The surface covered by this binder was a largely helical face of a DNA-binding protein from Coprothermobacter, with hydrophobic side chains bordered by charged ones. Against it lay a three-helix minibinder of 94 residues.

Target sequence: MVDKEKVDRYVRLLDLYGKLLGKTEYEVAQAYLYYGLSVIEIASQRGTSRQAVAKQLDSAVRKLEQIEENVGFLRFVDCIVDELPEPEKQRVMRILEEN

Starting binder: MSEEEREERRENLAELALEFASDEEGYEKALEWIDEMLIPQDSLMEIVEEYFPPDDEALIELKEMQEEVRENLEEFKEFAEEFEEELEEEEEEE

Computed backbone of the complex, before any changes:
């Protein structure tokens, strides 16, 4: 079950690492995290059970966390942003959006 | 970070790379993604270095983090390249 308190974090991880997910996991994660679809709606669209969707979503977020644990890019960005004033923060965010 | 922690991370990175090397398009996507991540790291640190004096403790810590992230990405890339080469060799031996 996806932890609602971590949704903003998972969106950021998906932004960074989404290309590394399997196709089905990425599509389910997009539908839930980017588009705000419920598990029931995703299951209906894909012709699968709610349990299958929940499992794939859990797998997606677990993989995103595993990648971040071993790469550390989000932690690096957060540390940079925490040290910079607002104008420089905007420069950082612009660079990340261009990639 | 201890040698034990570094070796564990290398094992985890190899596991991830093997997964991607086994997927025809997944491997190419992983390599492209790694290159896309390496470029913005340098750009981000240019902003940081303009803001902090060279001996600032925060700058030193951020440079250490940059190095760690770069090493992780490069090790992942090296494993992915190695595993892709092994798969190609196995196909040729058939």
């Amino acid at each position: 079950m996806v932890d609602k308190e971590k949704v903003d974090r998972y969106v950021r991880l998906l932004d960074l690492y989404g290309k590394l997910l399997g196709k089905t996991e990425y599509e389910v994660a997009q539908a839930y995290l980017y588009y705000g679809l419920s598990v029931i709606e995703i299951a209906s669209q894909r012709g699968t059970s709610r349990q299958a969707v929940a499992k794939q979503l859990d797998s997606a977020v677990r993989k995103l966390e595993q990648i971040e644990e071993n790469v550390g890019f989000l932690r690096f960005v957060d540390c940079i942003v925490d040290e910079l004033p607002e104008p420089e923060k905007q420069r950082v965010m612009r660079i990340l959006e261009e990639n | 970070m201890s040698e034990e922690e570094r070796e564990e991370r290398r094992e985890n990175l190899a596991e991830l790379a093997l997964e991607f090397a086994s997927d025809e398009e997944g491997y190419e996507k992983a390599l492209e993604w790694i290159d896309e991540m390496l470029i913005p790291q340098d750009s981000l640190m240019e902003i940081v270095e303009e803001y902090f004096p060279p001996d600032d403790e925060a700058l030193i810590e951020l440079k250490e983090m940059q190095e760690e992230v770069r090493e992780n990405l490069e090790e992942f890339k090296e494993f992915a390249e190695e595993f892709e080469e092994e798969l190609e060799e196995e196909e040729e031996e058939e």

All structures and effects here came from computational prediction, and real binding may differ. Each round tested one or more swaps on the incumbent, the best design so far, and only improvements were carried forward.

Round 1 tried S43Q in binder helix 2, where serine rested on target I95. With this swap introduced, the predicted verdict for binding was no change. Glutamine met the same residue, so its extra length apparently added little.

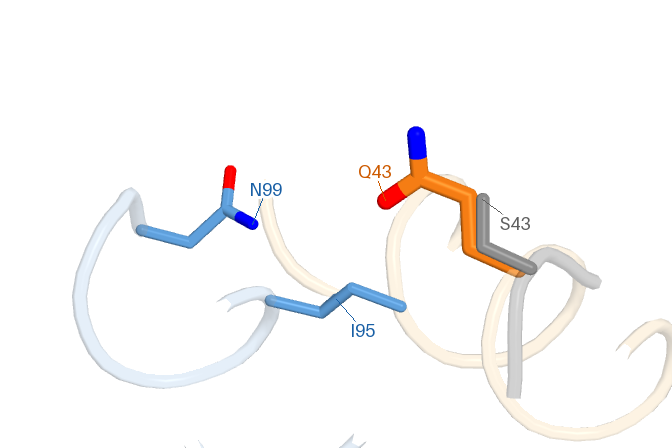
S43Q near target I95 and N99, with the old side chain gray, the new one orange and target residues blue. In every panel, a dashed line is a polar contact in that particular model; the text counts only contacts that most of the models share.

Round 2 made L13I in helix 1, at a leucine lying against target N70. Applied to the incumbent, it was modelled as binding-neutral. Isoleucine only grazed N70, suggesting that close packing here was dispensable.

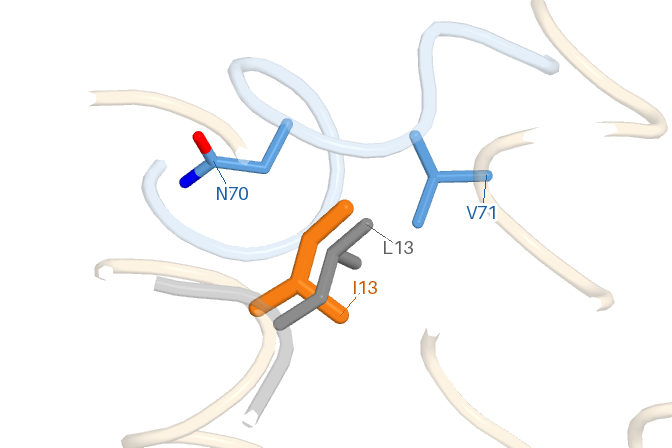
L13I beside target N70 and V71.

Round 3 tested V69A in helix 3, where valine sat against target F73 and F76. The swap appeared to impair predicted binding severely. Alanine reached neither ring and merely brushed target V71, while binder N72 lost its hold on V71. Removing two methyl groups probably left a hydrophobic gap.

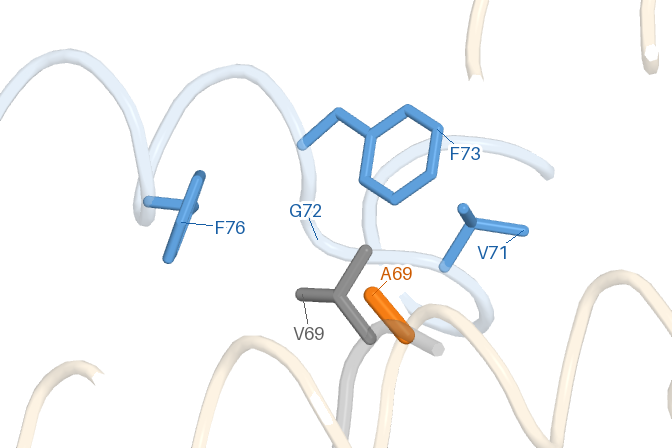
V69A with target V71, F73 and F76.

Round 4 combined L16I in helix 1 with P40K and L44I in helix 2. Binder L16 had touched target Q66 and I67, P40 target N99, and L44 target I80, V92 and I95. The computed verdict was improvement, and this became the incumbent. I16 kept the same partners. K40 lay against target I95 and L96 and hydrogen-bonded to the backbone of L96 and E98, while I44 added target L96. A fuller grip on the target's C-terminal end may explain the gain, though no swap was tested alone.

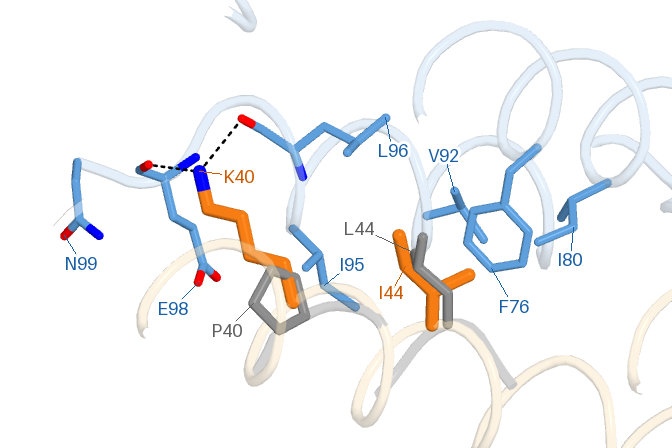
L44I and P40K among target I80, V92, I95, L96 and E98.

Round 5 introduced Y51E in helix 2, replacing a ring that covered target L84, P85 and E88. On the incumbent, it was predicted to be neutral. Glutamate gave up P85 and sat near the like charge of E88, but kept L84, which binder V48 now also reached. The ring seemed unnecessary.

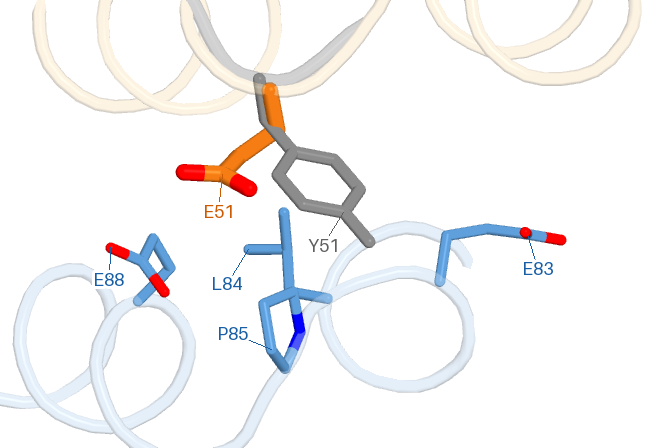
Y51E near target L84, P85 and E88.

Round 6 changed that tyrosine through Y51R, alongside L73A and F76H in helix 3. Binder L73 had contacted target V71, and binder F76 target L20. Together they appeared to weaken modelled binding greatly. Arginine formed a salt bridge with target E88, but A73 and H76 had no lasting partners, and binder N12 let go of target N70. Lost hydrophobic packing plausibly outweighed the new charge pair.

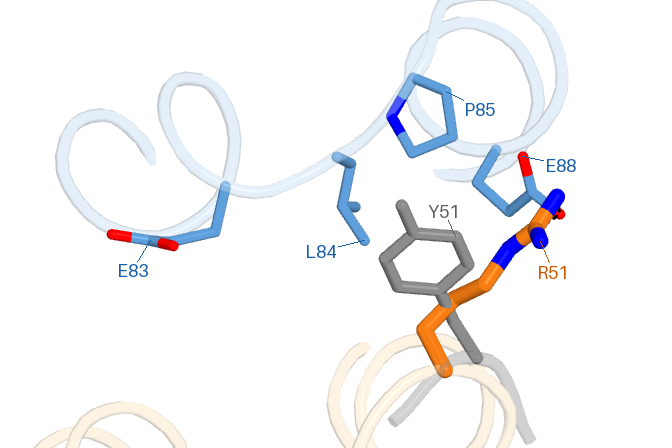
Y51R near target L84, P85 and E88.

Round 7 placed L62H in helix 3, where leucine met target C79 and I80. The expected verdict for binding was no change. Histidine kept both and hydrogen-bonded to target E83, perhaps just repaying the cost of partly burying a polar ring.

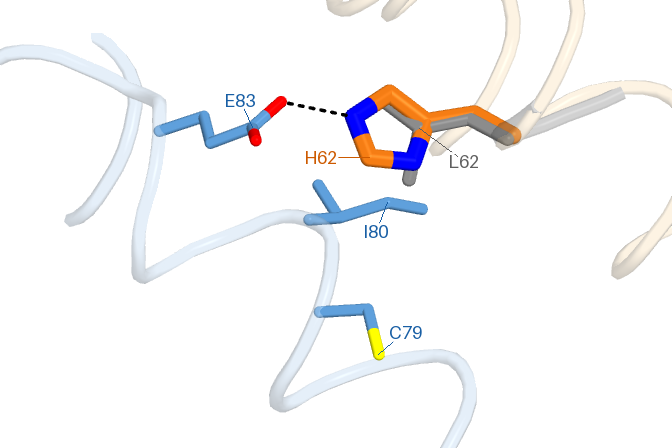
L62H with target C79, I80 and E83.

Round 8 made one swap per helix: N12T, M37R and L73I. N12 had hydrogen-bonded to target N70, while M37 and L73 touched target F73 and V71, respectively. Applied to the incumbent, the set strongly disfavored predicted binding. Threonine lost the hydrogen bond, arginine kept target F73 and bonded to the backbone of target L16, and isoleucine still met V71. A charge among hydrophobic residues may have been costly, as may two beta-branched residues in helices, but the causes could not be separated.

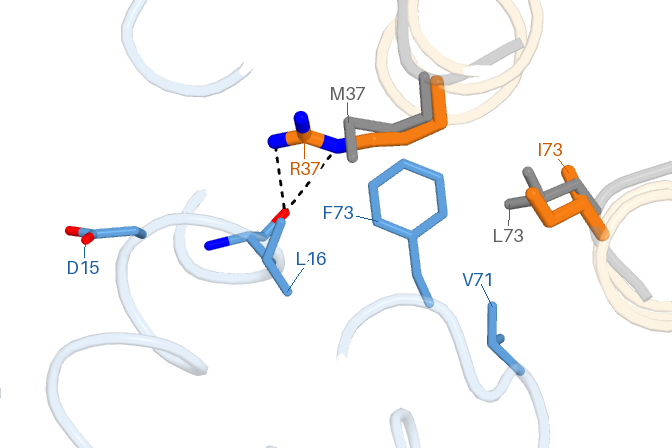
M37R and L73I with target L16, V71 and F73.

Round 9 brought I16T, E36R and L73R. I16 had leaned on target Q66 and I67, E36 in helix 2 had paired with target K19, and L73 had covered target V71. These swaps appeared to impair computed binding heavily. All those contacts vanished. Threonine hydrogen-bonded to target N70, which binder R9 and N12 released, R36 only skimmed target N99, and R73 found no stable partner. Losing nonpolar packing and a salt bridge together was the likely cost.

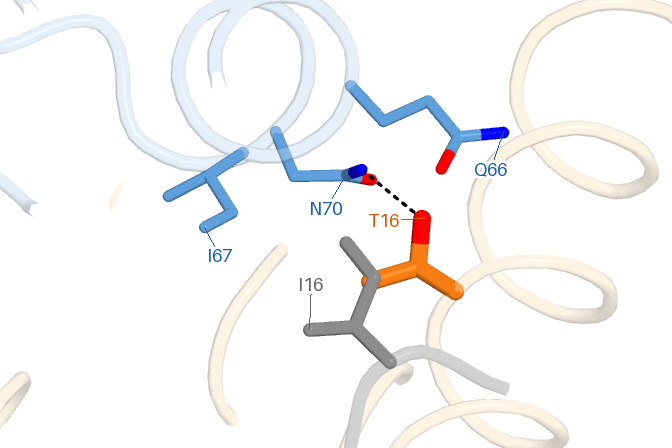
I16T beside target Q66, I67 and N70.

Round 10 tried N12K, at the asparagine hydrogen-bonded to target N70. With lysine introduced, the prediction was essentially unchanged. It still lay against N70 without the bond, suggesting that this bond alone mattered little.

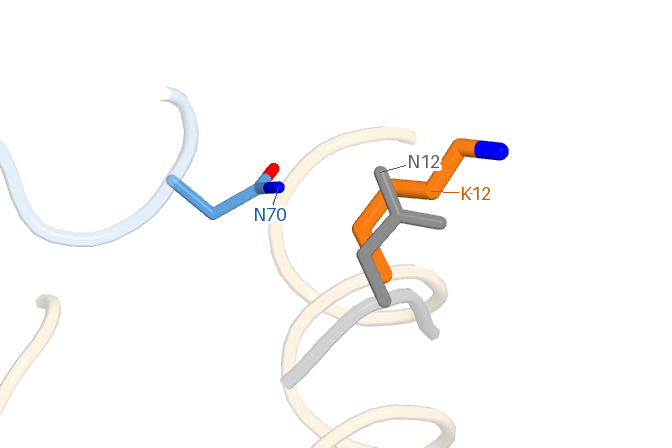
N12K beside target N70.

Round 11 tested L73F by itself, at the leucine on target V71. Applied to the incumbent, it disfavored modelled binding. The new ring touched both V71 and F73 of the target, while binder K40 lost its packing against target L96. The local contacts did not explain the decline, though a rigid ring may have fitted awkwardly.

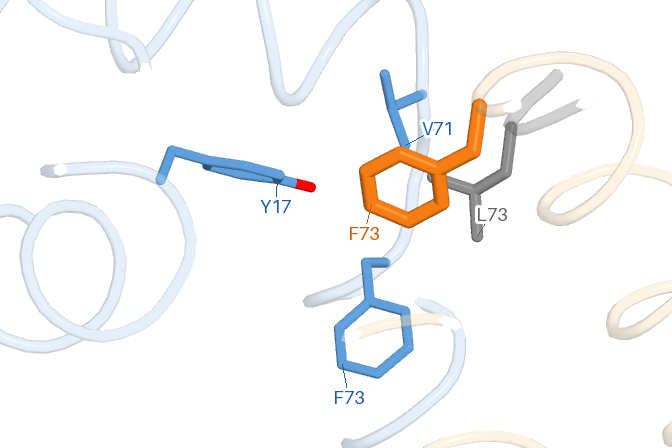
L73F among target Y17, V71 and F73.

Round 12 joined E15G, E50P and L73M. E15 in helix 1 had scarcely reached target Q66, E50 in helix 2 had formed a salt bridge with target R91, and L73 had met target V71. The trio appeared to impair predicted binding. Glycine and proline held no target contact, methionine touched target V71 and F73, and binder V69 lost target F76. The broken salt bridge could have contributed, as could placing two poor helix formers within helices.

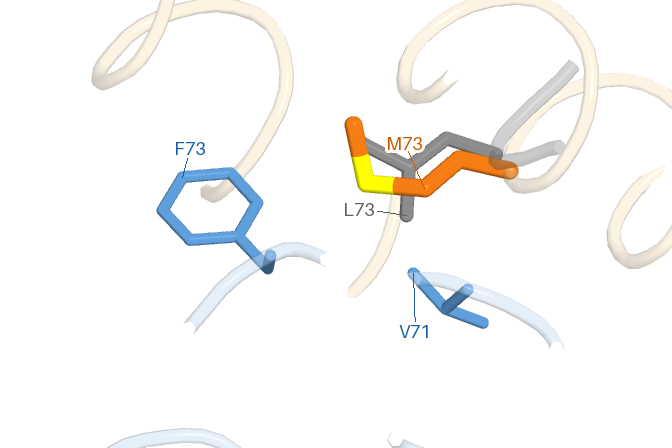
L73M with target V71 and F73.

Round 13 combined L13Y, M65L and L73M. L13 had touched target N70, M65 in helix 3 target R75, F76 and C79, and L73 target V71. The computed verdict was no change. Tyrosine added a hydrogen bond to the N70 backbone, L65 gave up R75, and methionine again added target F73. Methionine at binder position 73 thus seemed tolerable, although gains and losses may have cancelled.

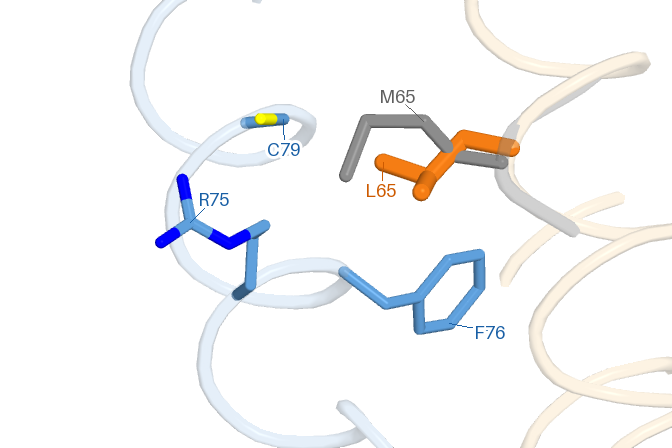
M65L near target R75, F76 and C79.

Round 14 made K40L, replacing the lysine that touched target I95 and L96 and bonded to the nearby backbone. On the incumbent, it was modelled as neutral. Leucine lost the hydrogen bonds but contacted target F73, I95, L96 and N99, so broader packing probably compensated.

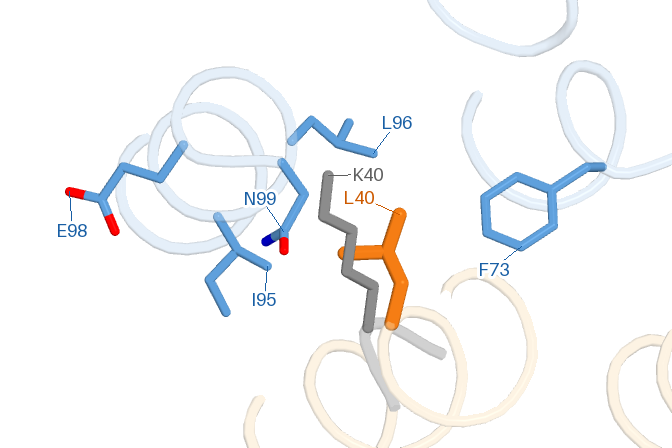
K40L among target F73, I95, L96, E98 and N99.

Round 15 returned to the serine on target I95 with S43E. It appeared to have no effect on predicted binding. Glutamate kept I95 but approached the like charge of target E98, and binder E19 lost its salt bridge to target K63. Water may have screened these charges enough to mute both changes.

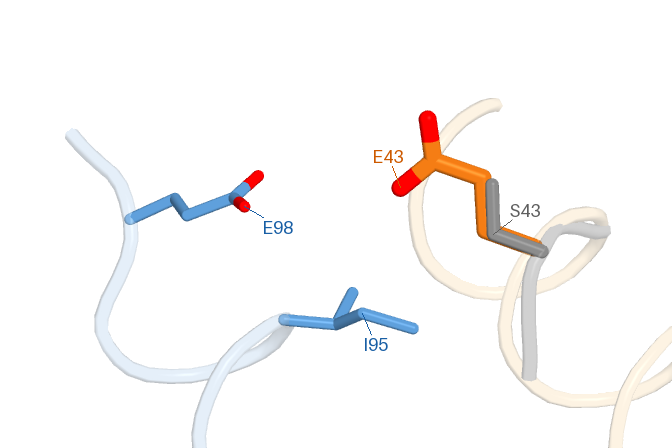
S43E near target I95 and E98.

Round 16 tried G26L in helix 2, where glycine had no consistent target contact. With leucine introduced, the predicted verdict was improvement, and the swap was kept. Leucine settled against target L20, while binder F76 left L20 and binder Q41 left target F76. It probably covered L20 more effectively, and replacing glycine may also have steadied the helix.

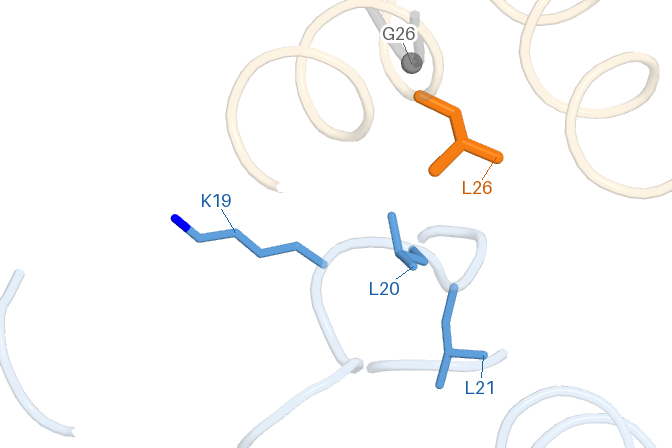
G26L beside target K19, L20 and L21.

The best design overall came from round 16 and carried L16I, G26L, P40K and L44I. It was predicted to bind far better than the start, with a confidently modelled interface.

Final binder: MSEEEREERRENLAEIALEFASDEELYEKALEWIDEMLIKQDSIMEIVEEYFPPDDEALIELKEMQEEVRENLEEFKEFAEEFEEELEEEEEEE

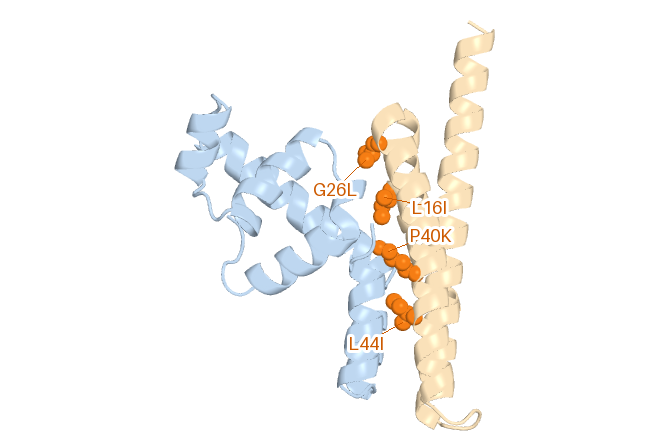
The final complex, with the target pale blue, the binder pale orange and side chains differing from the start as orange spheres.

The predictions favored well-fitted aliphatic side chains over this target's hydrophobic patches. The clearest cases were binder V69 against target F73 and F76, and binder L26 against target L20. Binder position 73 suited leucine, or possibly methionine, over target V71. Binder I16, K40 and I44 were favored as a group, the latter two covering target I95 and L96, and leucine served about equally at 40. Binder W33 on target Y17 and L20 also formed part of the interface but was never varied, while binder positions 12, 13, 43, 51 and 62 accepted single swaps without gain.

The changes to avoid were shrinking binder V69 and putting phenylalanine at 73. Less certainly, because these came in combinations, the predictions also argued against alanine or isoleucine at binder position 73, arginine at 37 or 73, polar residues at 16 or 76, glycine or proline within helices, and breaking the salt bridges from binder E36 and E50 to target K19 and R91.